Engineer: The target is DNA polymerase III subunit theta from Dickeya: MYNIAEKTEDERNKINVDLAASGVAYRERLNIPVIPKDIEEKQPEYLKTYFRERLEHYRQVSKTLPKADSPEYASMRDDVPPSK

The starting binder is: DDDDDSASKKALYKKTAKELKSLYEAASDYLDELDDDDEDMKEFIKENKNFIKAMIKELEKAIKAS

Here is the predicted structure of the unmutated complex.
């Protein structure tokens, strides 16, 4: 089974909206300044509701995860030598 | 009974990681298609690729910790 279906312009637009929404939600998670409305206004008019729906989805997922700077994640940094 | 919450979260995290991996691949295509007149959006998308990779890592760590 392979997934090589040709992407329509509509499907590409939805993917780009999804991308933007995920980026907004993750910036919010890290307390990086972002203006969701400014990003929403760059999306096609017919997809602005979809943008808001995807943004809420990623916000929900982020809420259930440990915070990005939590001790659990800090101890697993790449510049820490592997423990033996 | 609330002791199956970790299984529901695990399934959610796996689904979300799959979605983000697909978005990461699509982001490269999107950047290739953008013209220079969308510099602000290009920079936004370039940063999103990094955030998506980091979120995938967080999701995968949370799956293992569950």

Analyst: The structures and binding effects, however plausible, are computed rather than measured.

Engineer: What happens when the binder has leucine in place of Tyr13, lysine in place of Phe44 and glutamine in place of Phe51?

Analyst: The calculation strongly disfavors it. No reliable complex emerges. Tyr13 originally hydrogen-bonds to target Thr64, while the phenylalanines cover target residues including Ala20, Tyr26 and Leu30. Removing three rings probably sacrifices too much packing.

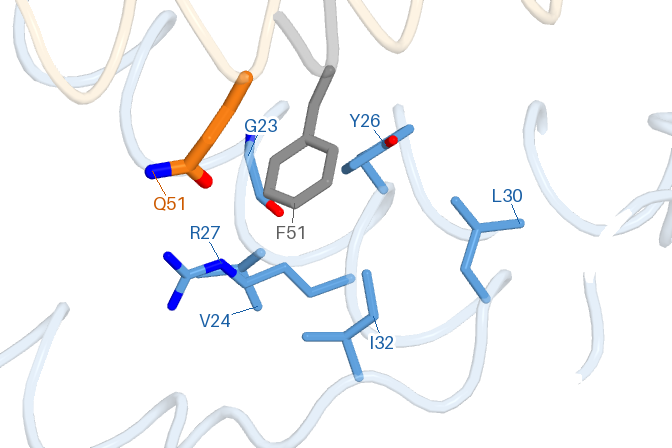
Glutamine (orange) in place of Phe51 (gray), near target Tyr26, Arg27 and Leu30 (blue). Each close-up shows one of several predicted models, with close polar atoms joined by dashes; a bond that most other predictions lack is treated as absent in the text.

Engineer: And serine in place of Tyr30, histidine in place of Met41 and glutamine in place of Glu58?

Analyst: That is predicted to be very damaging, leaving no trustworthy arrangement. Neutral glutamine cannot reproduce Glu58's salt bridge to target Arg29, and serine lacks the ring that meets target Asn16. Either might matter.

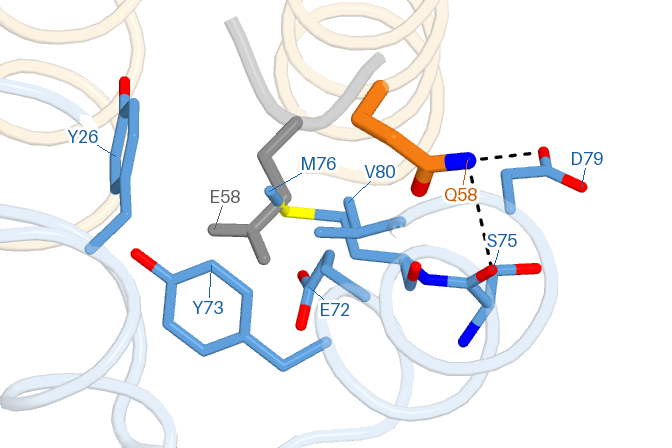
Glutamine in place of Glu58, near target Tyr26 and Tyr73.

Engineer: What about aspartate in place of Glu19, lysine in place of Leu23 and histidine in place of Met41?

Analyst: The calculation strongly disfavors this too, and the binder's placement is uncertain. Shorter aspartate may miss Glu19's partners, target Arg54 and His57, while lysine brings charge where Leu23 rests against target Leu19.

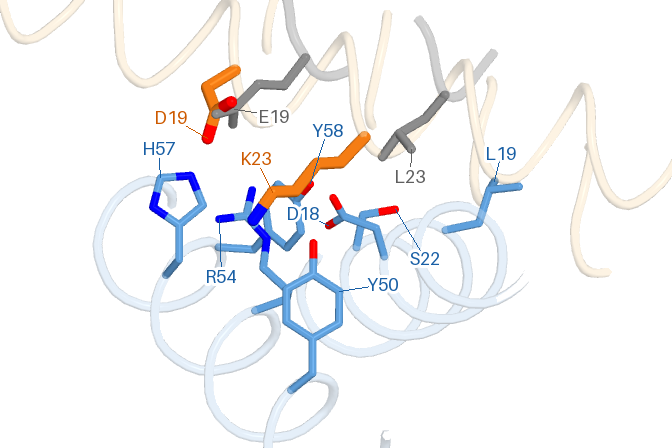
Lysine in place of Leu23 and aspartate in place of Glu19, overlaid on the earlier pose near target Leu19 and Arg54.

Engineer: Threonine in place of Glu19, glutamine in place of Asn48 and isoleucine in place of Met55?

Analyst: Together they are predicted to be very damaging. The binder shifts, threonine loses the salt bridge to target Arg54, and glutamine hydrogen-bonds to target Gly23's backbone instead of Leu19's backbone and Arg27. Isoleucine trades target Tyr26 and Val61 for Tyr73.

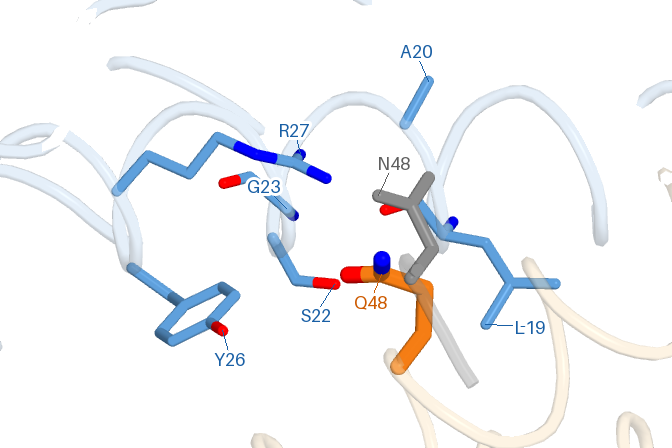
Glutamine in place of Asn48, near target Leu19, Gly23 and Arg27.

Engineer: How about isoleucine in place of Leu12, tryptophan in place of Tyr30 and phenylalanine in place of Leu59?

Analyst: This trial is disfavored by the calculation. Tryptophan adds target Arg12 and Ile15, and phenylalanine reaches target Val61, but isoleucine leaves that valine. Binder Tyr13 and Asn48 also lose some hydrogen bonding, perhaps outweighing the added packing.

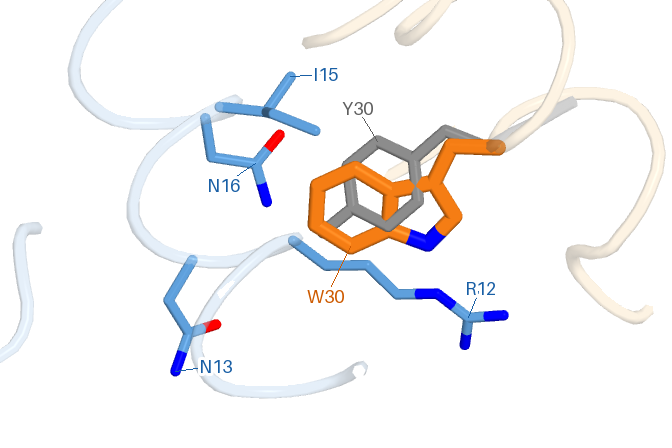
Tryptophan in place of Tyr30, near target Arg12, Ile15 and Asn16.

Engineer: Leucine in place of Lys9, phenylalanine in place of Met55 and aspartate in place of Glu58?

Analyst: The calculation favors these, making a new running best. Leucine settles against target Thr64, which lysine only grazes. Phenylalanine spans target Tyr26, Tyr58 and Leu65, plausibly suiting that aromatic patch. Aspartate keeps the salt bridge to target Arg29 and adds a hydrogen bond to target Tyr73. No substitution can be credited alone.

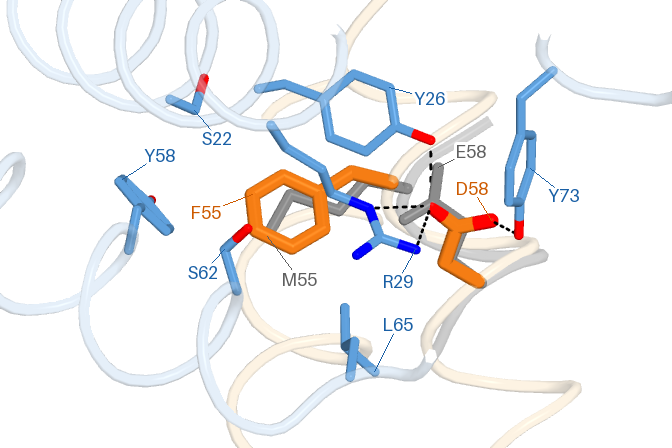
Aspartate in place of Glu58 and phenylalanine in place of Met55, near target Tyr26, Arg29, Tyr58 and Tyr73.

Engineer: From there, arginine in place of Thr16, leucine in place of Ala27 and histidine in place of Phe44?

Analyst: They are predicted to be very damaging, with no dependable complex. The larger side chains may crowd target Val61 and Leu19, and histidine is more polar than the phenylalanine covering target Leu19 and Ala20.

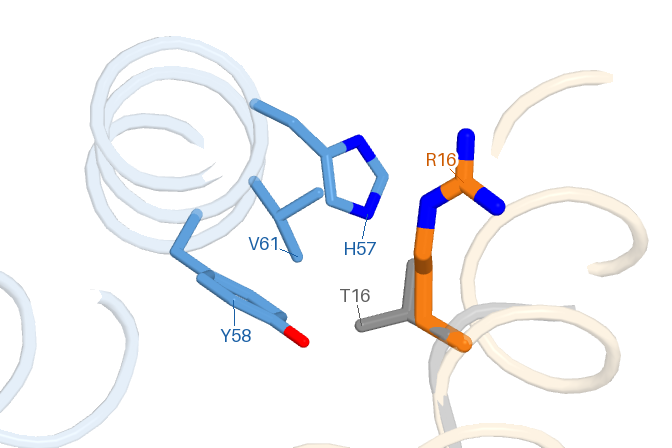
Arginine in place of Thr16, overlaid on the earlier pose near target His57, Tyr58 and Val61.

Engineer: Isoleucine in place of Ala27, tryptophan in place of Asn48 and tyrosine in place of Phe55?

Analyst: The calculation strongly disfavors them. Isoleucine adds target Ile15 and tyrosine hydrogen-bonds to target Tyr58's backbone. However, tryptophan forfeits the hydrogen bond to target Arg27, and binder Leu23 leaves target Leu19, suggesting the bulk disturbs the fit.

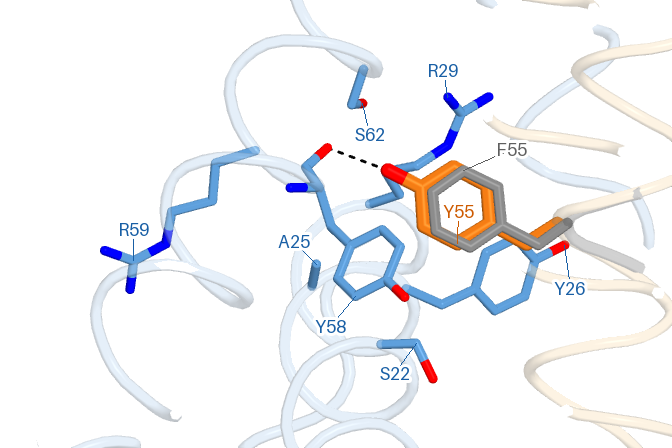
Tyrosine in place of Phe55, near target Tyr26 and Tyr58.

Engineer: What of tryptophan in place of Tyr13, isoleucine in place of Phe51 and isoleucine in place of Lys61?

Analyst: This set is predicted to be advantageous and is carried forward. Tryptophan retains target Thr64 and Leu65, and Ile51 sits against target Gly23, Tyr26 and Arg27. Position 61 exchanges a salt bridge to target Glu72 for packing against target Tyr73 and Met76, so broader nonpolar coverage may contribute.

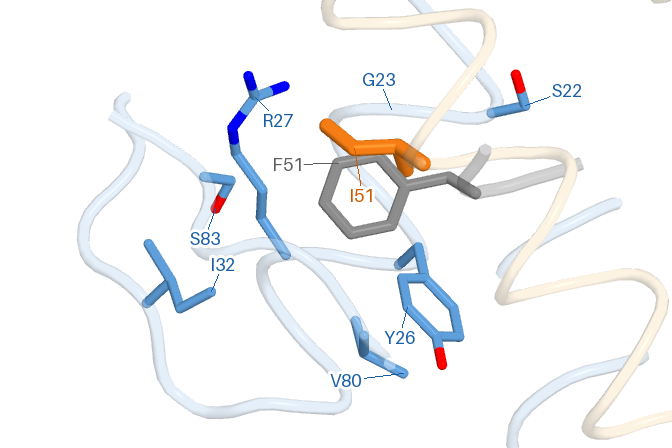
Isoleucine in place of Phe51, near target Gly23, Tyr26 and Arg27.

Engineer: Valine in place of Glu39, histidine in place of Asn48 and leucine in place of Lys49?

Analyst: Favored by the calculation, all three join the running best. Histidine, like asparagine, touches target Leu19 and hydrogen-bonds to target Arg27. The other positions make no lasting target contact, so the contacts don't explain the gain.

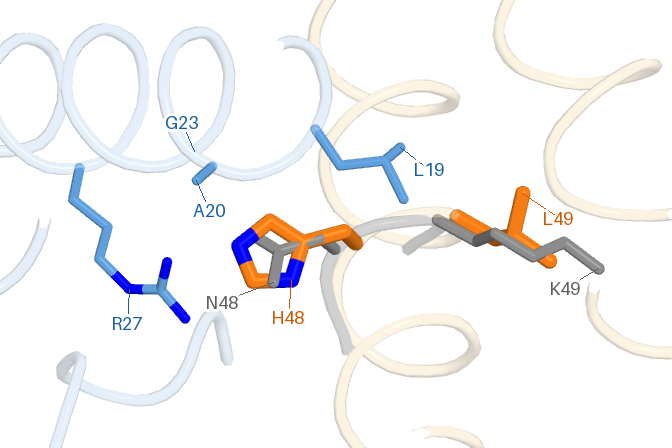
Histidine in place of Asn48 and leucine in place of Lys49, with target Leu19 and Arg27.

Engineer: Glycine in place of Leu23, tyrosine in place of Glu47 and asparagine in place of Ile51?

Analyst: That combination is predicted to be very damaging. Glycine removes the side chain covering target Ile15, Asp18 and Leu19, and may loosen the helix. Tyrosine replaces the salt bridge to target Arg27 with hydrogen bonding and packing, while asparagine loses target Gly23.

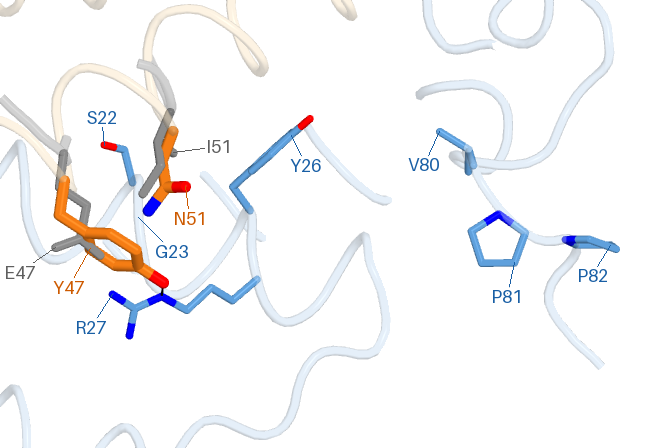
Asparagine in place of Ile51 and tyrosine in place of Glu47, near target Gly23, Tyr26 and Arg27.

Engineer: And valine in place of Glu19, phenylalanine in place of Leu20 and glutamate in place of Ile51?

Analyst: They are strongly disfavored by the calculation. Glutamate gains a salt bridge to target Arg27, but valine loses the one to target Arg54. Phe20 adds target Ser22 while binder Phe55 leaves target Tyr58, possibly reflecting competition for space.

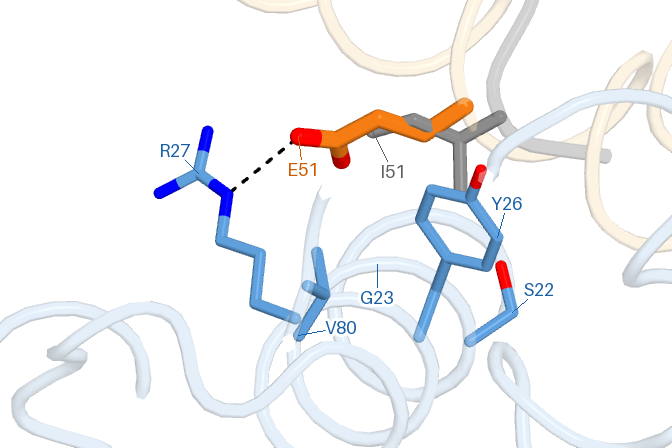
Glutamate in place of Ile51, near target Tyr26 and Arg27.

Engineer: Arginine in place of Ser6, glutamine in place of Tyr30 and alanine in place of Asp32?

Analyst: These are predicted to be tolerated, with essentially no change, so the running best stands. Glutamine keeps target Arg12, adds Ile15 and hydrogen-bonds to Asn16, suggesting the ring is dispensable. Neither other position steadily engages the target.

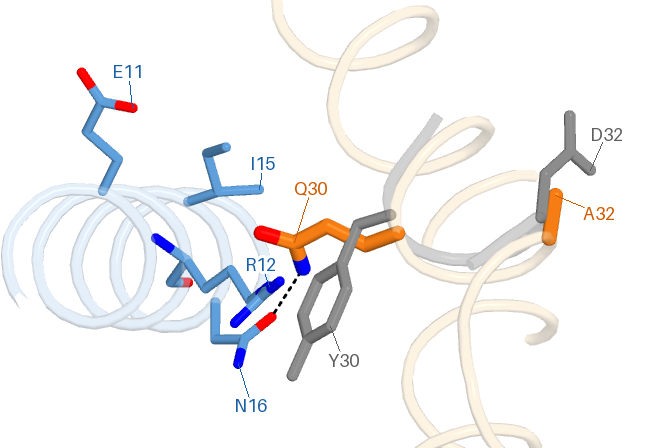
Glutamine in place of Tyr30 and alanine in place of Asp32, with target Arg12, Ile15 and Asn16.

Engineer: How about tyrosine in place of Trp13, valine in place of His48 and glutamate in place of Asp58?

Analyst: The calculation strongly disfavors this trial. Both restored residues keep their positions' partners, but valine cannot hydrogen-bond to target Arg27, and binder Glu33 loses its salt bridge to target Arg12. Those polar losses may contribute.

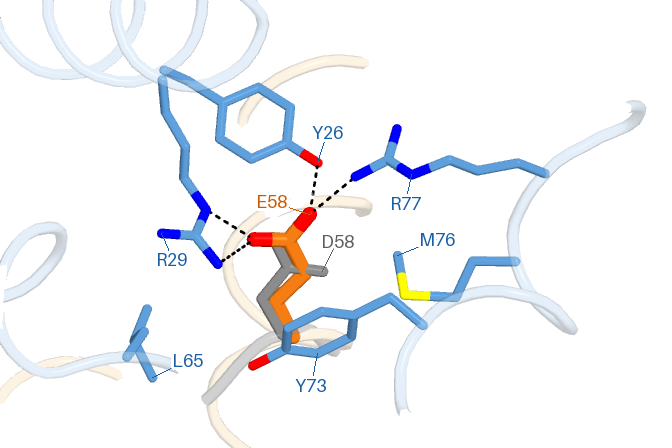
Glutamate in place of Asp58, near target Tyr26, Arg29 and Tyr73.

Engineer: Serine in place of Glu19, asparagine in place of Leu20 and glutamine in place of Ala62?

Analyst: The predicted effect is damaging. Glutamine reaches target Pro66, but serine loses target Arg54 and His57, and asparagine only brushes target Tyr58, where leucine sits firmly. Binder Asp58 also parts from target Tyr26.

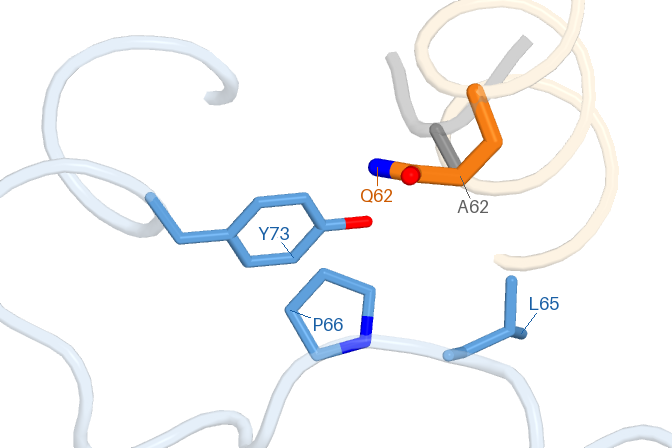
Glutamine in place of Ala62, near target Leu65, Pro66 and Tyr73.

Engineer: Histidine in place of Trp13, methionine in place of Leu23 and tryptophan in place of Glu33?

Analyst: The calculation disfavors these. Histidine keeps the hydrogen bond to target Thr64 but no longer lies against it, methionine misses target Ile15, and uncharged tryptophan gives up the salt bridge to target Arg12.

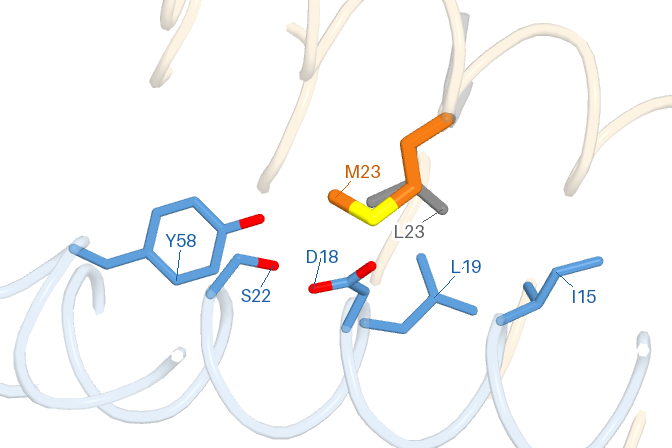
Methionine in place of Leu23, near target Ile15, Asp18 and Leu19.

Engineer: Aspartate in place of Glu33, tyrosine in place of Met41 and isoleucine in place of His48?

Analyst: This is predicted to be very damaging. Tyrosine hydrogen-bonds to target Asn16, methionine's packing partner, but aspartate loses target Arg12, perhaps through shorter reach. Isoleucine drops the hydrogen bond to target Arg27, and binder Phe44 leaves target Asn16, Leu19 and Ala20.

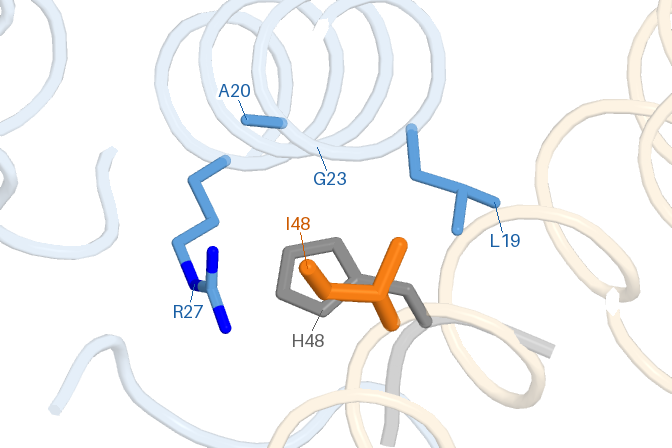
Isoleucine in place of His48, near target Leu19 and Arg27.

Engineer: Which design is best overall?

Analyst: Strongly favored over the start, with a confidently predicted interface, it carries Leu9, Trp13, Val39, His48, Leu49, Ile51, Phe55, Asp58 and Ile61: DDDDDSASLKALWKKTAKELKSLYEAASDYLDELDDDDVDMKEFIKEHLNIIKAFIKDLEIAIKAS

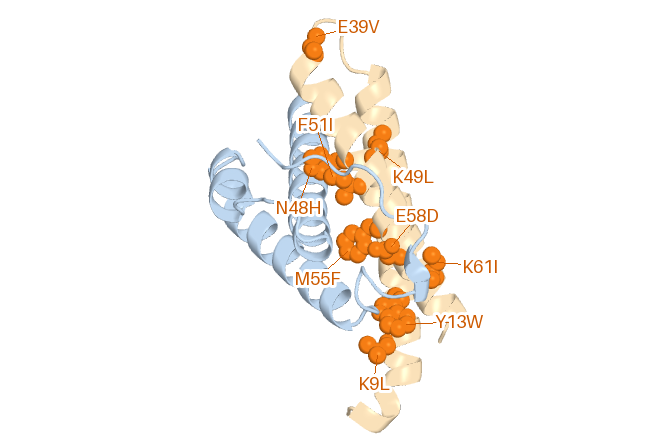
The final complex, with the target pale blue, the binder pale orange and substituted side chains as orange spheres.

Engineer: What does this target want from a binder?

Analyst: Because the substitutions come in groups, individual preferences are inferences. The predictions favor a nonpolar center: binder Leu23 and Phe44 on target Leu19, and binder Leu20, Ile51 and Phe55 around target Tyr26 and Tyr58. Binder Leu9 and Trp13 extend that packing to target Thr64, and Ile61 to target Tyr73 and Met76.

Around it, they favor acids facing arginines: binder Glu19, Glu33, Glu47 and Asp58 pair with target Arg54, Arg12, Arg27 and Arg29, respectively. Binder position 48 suits histidine or asparagine, which hydrogen-bond to target Arg27. The predictions disfavor combinations that lose that bond, replace binder Glu19 or Leu23, make position 51 polar, or enlarge binder Thr16 or Ala27.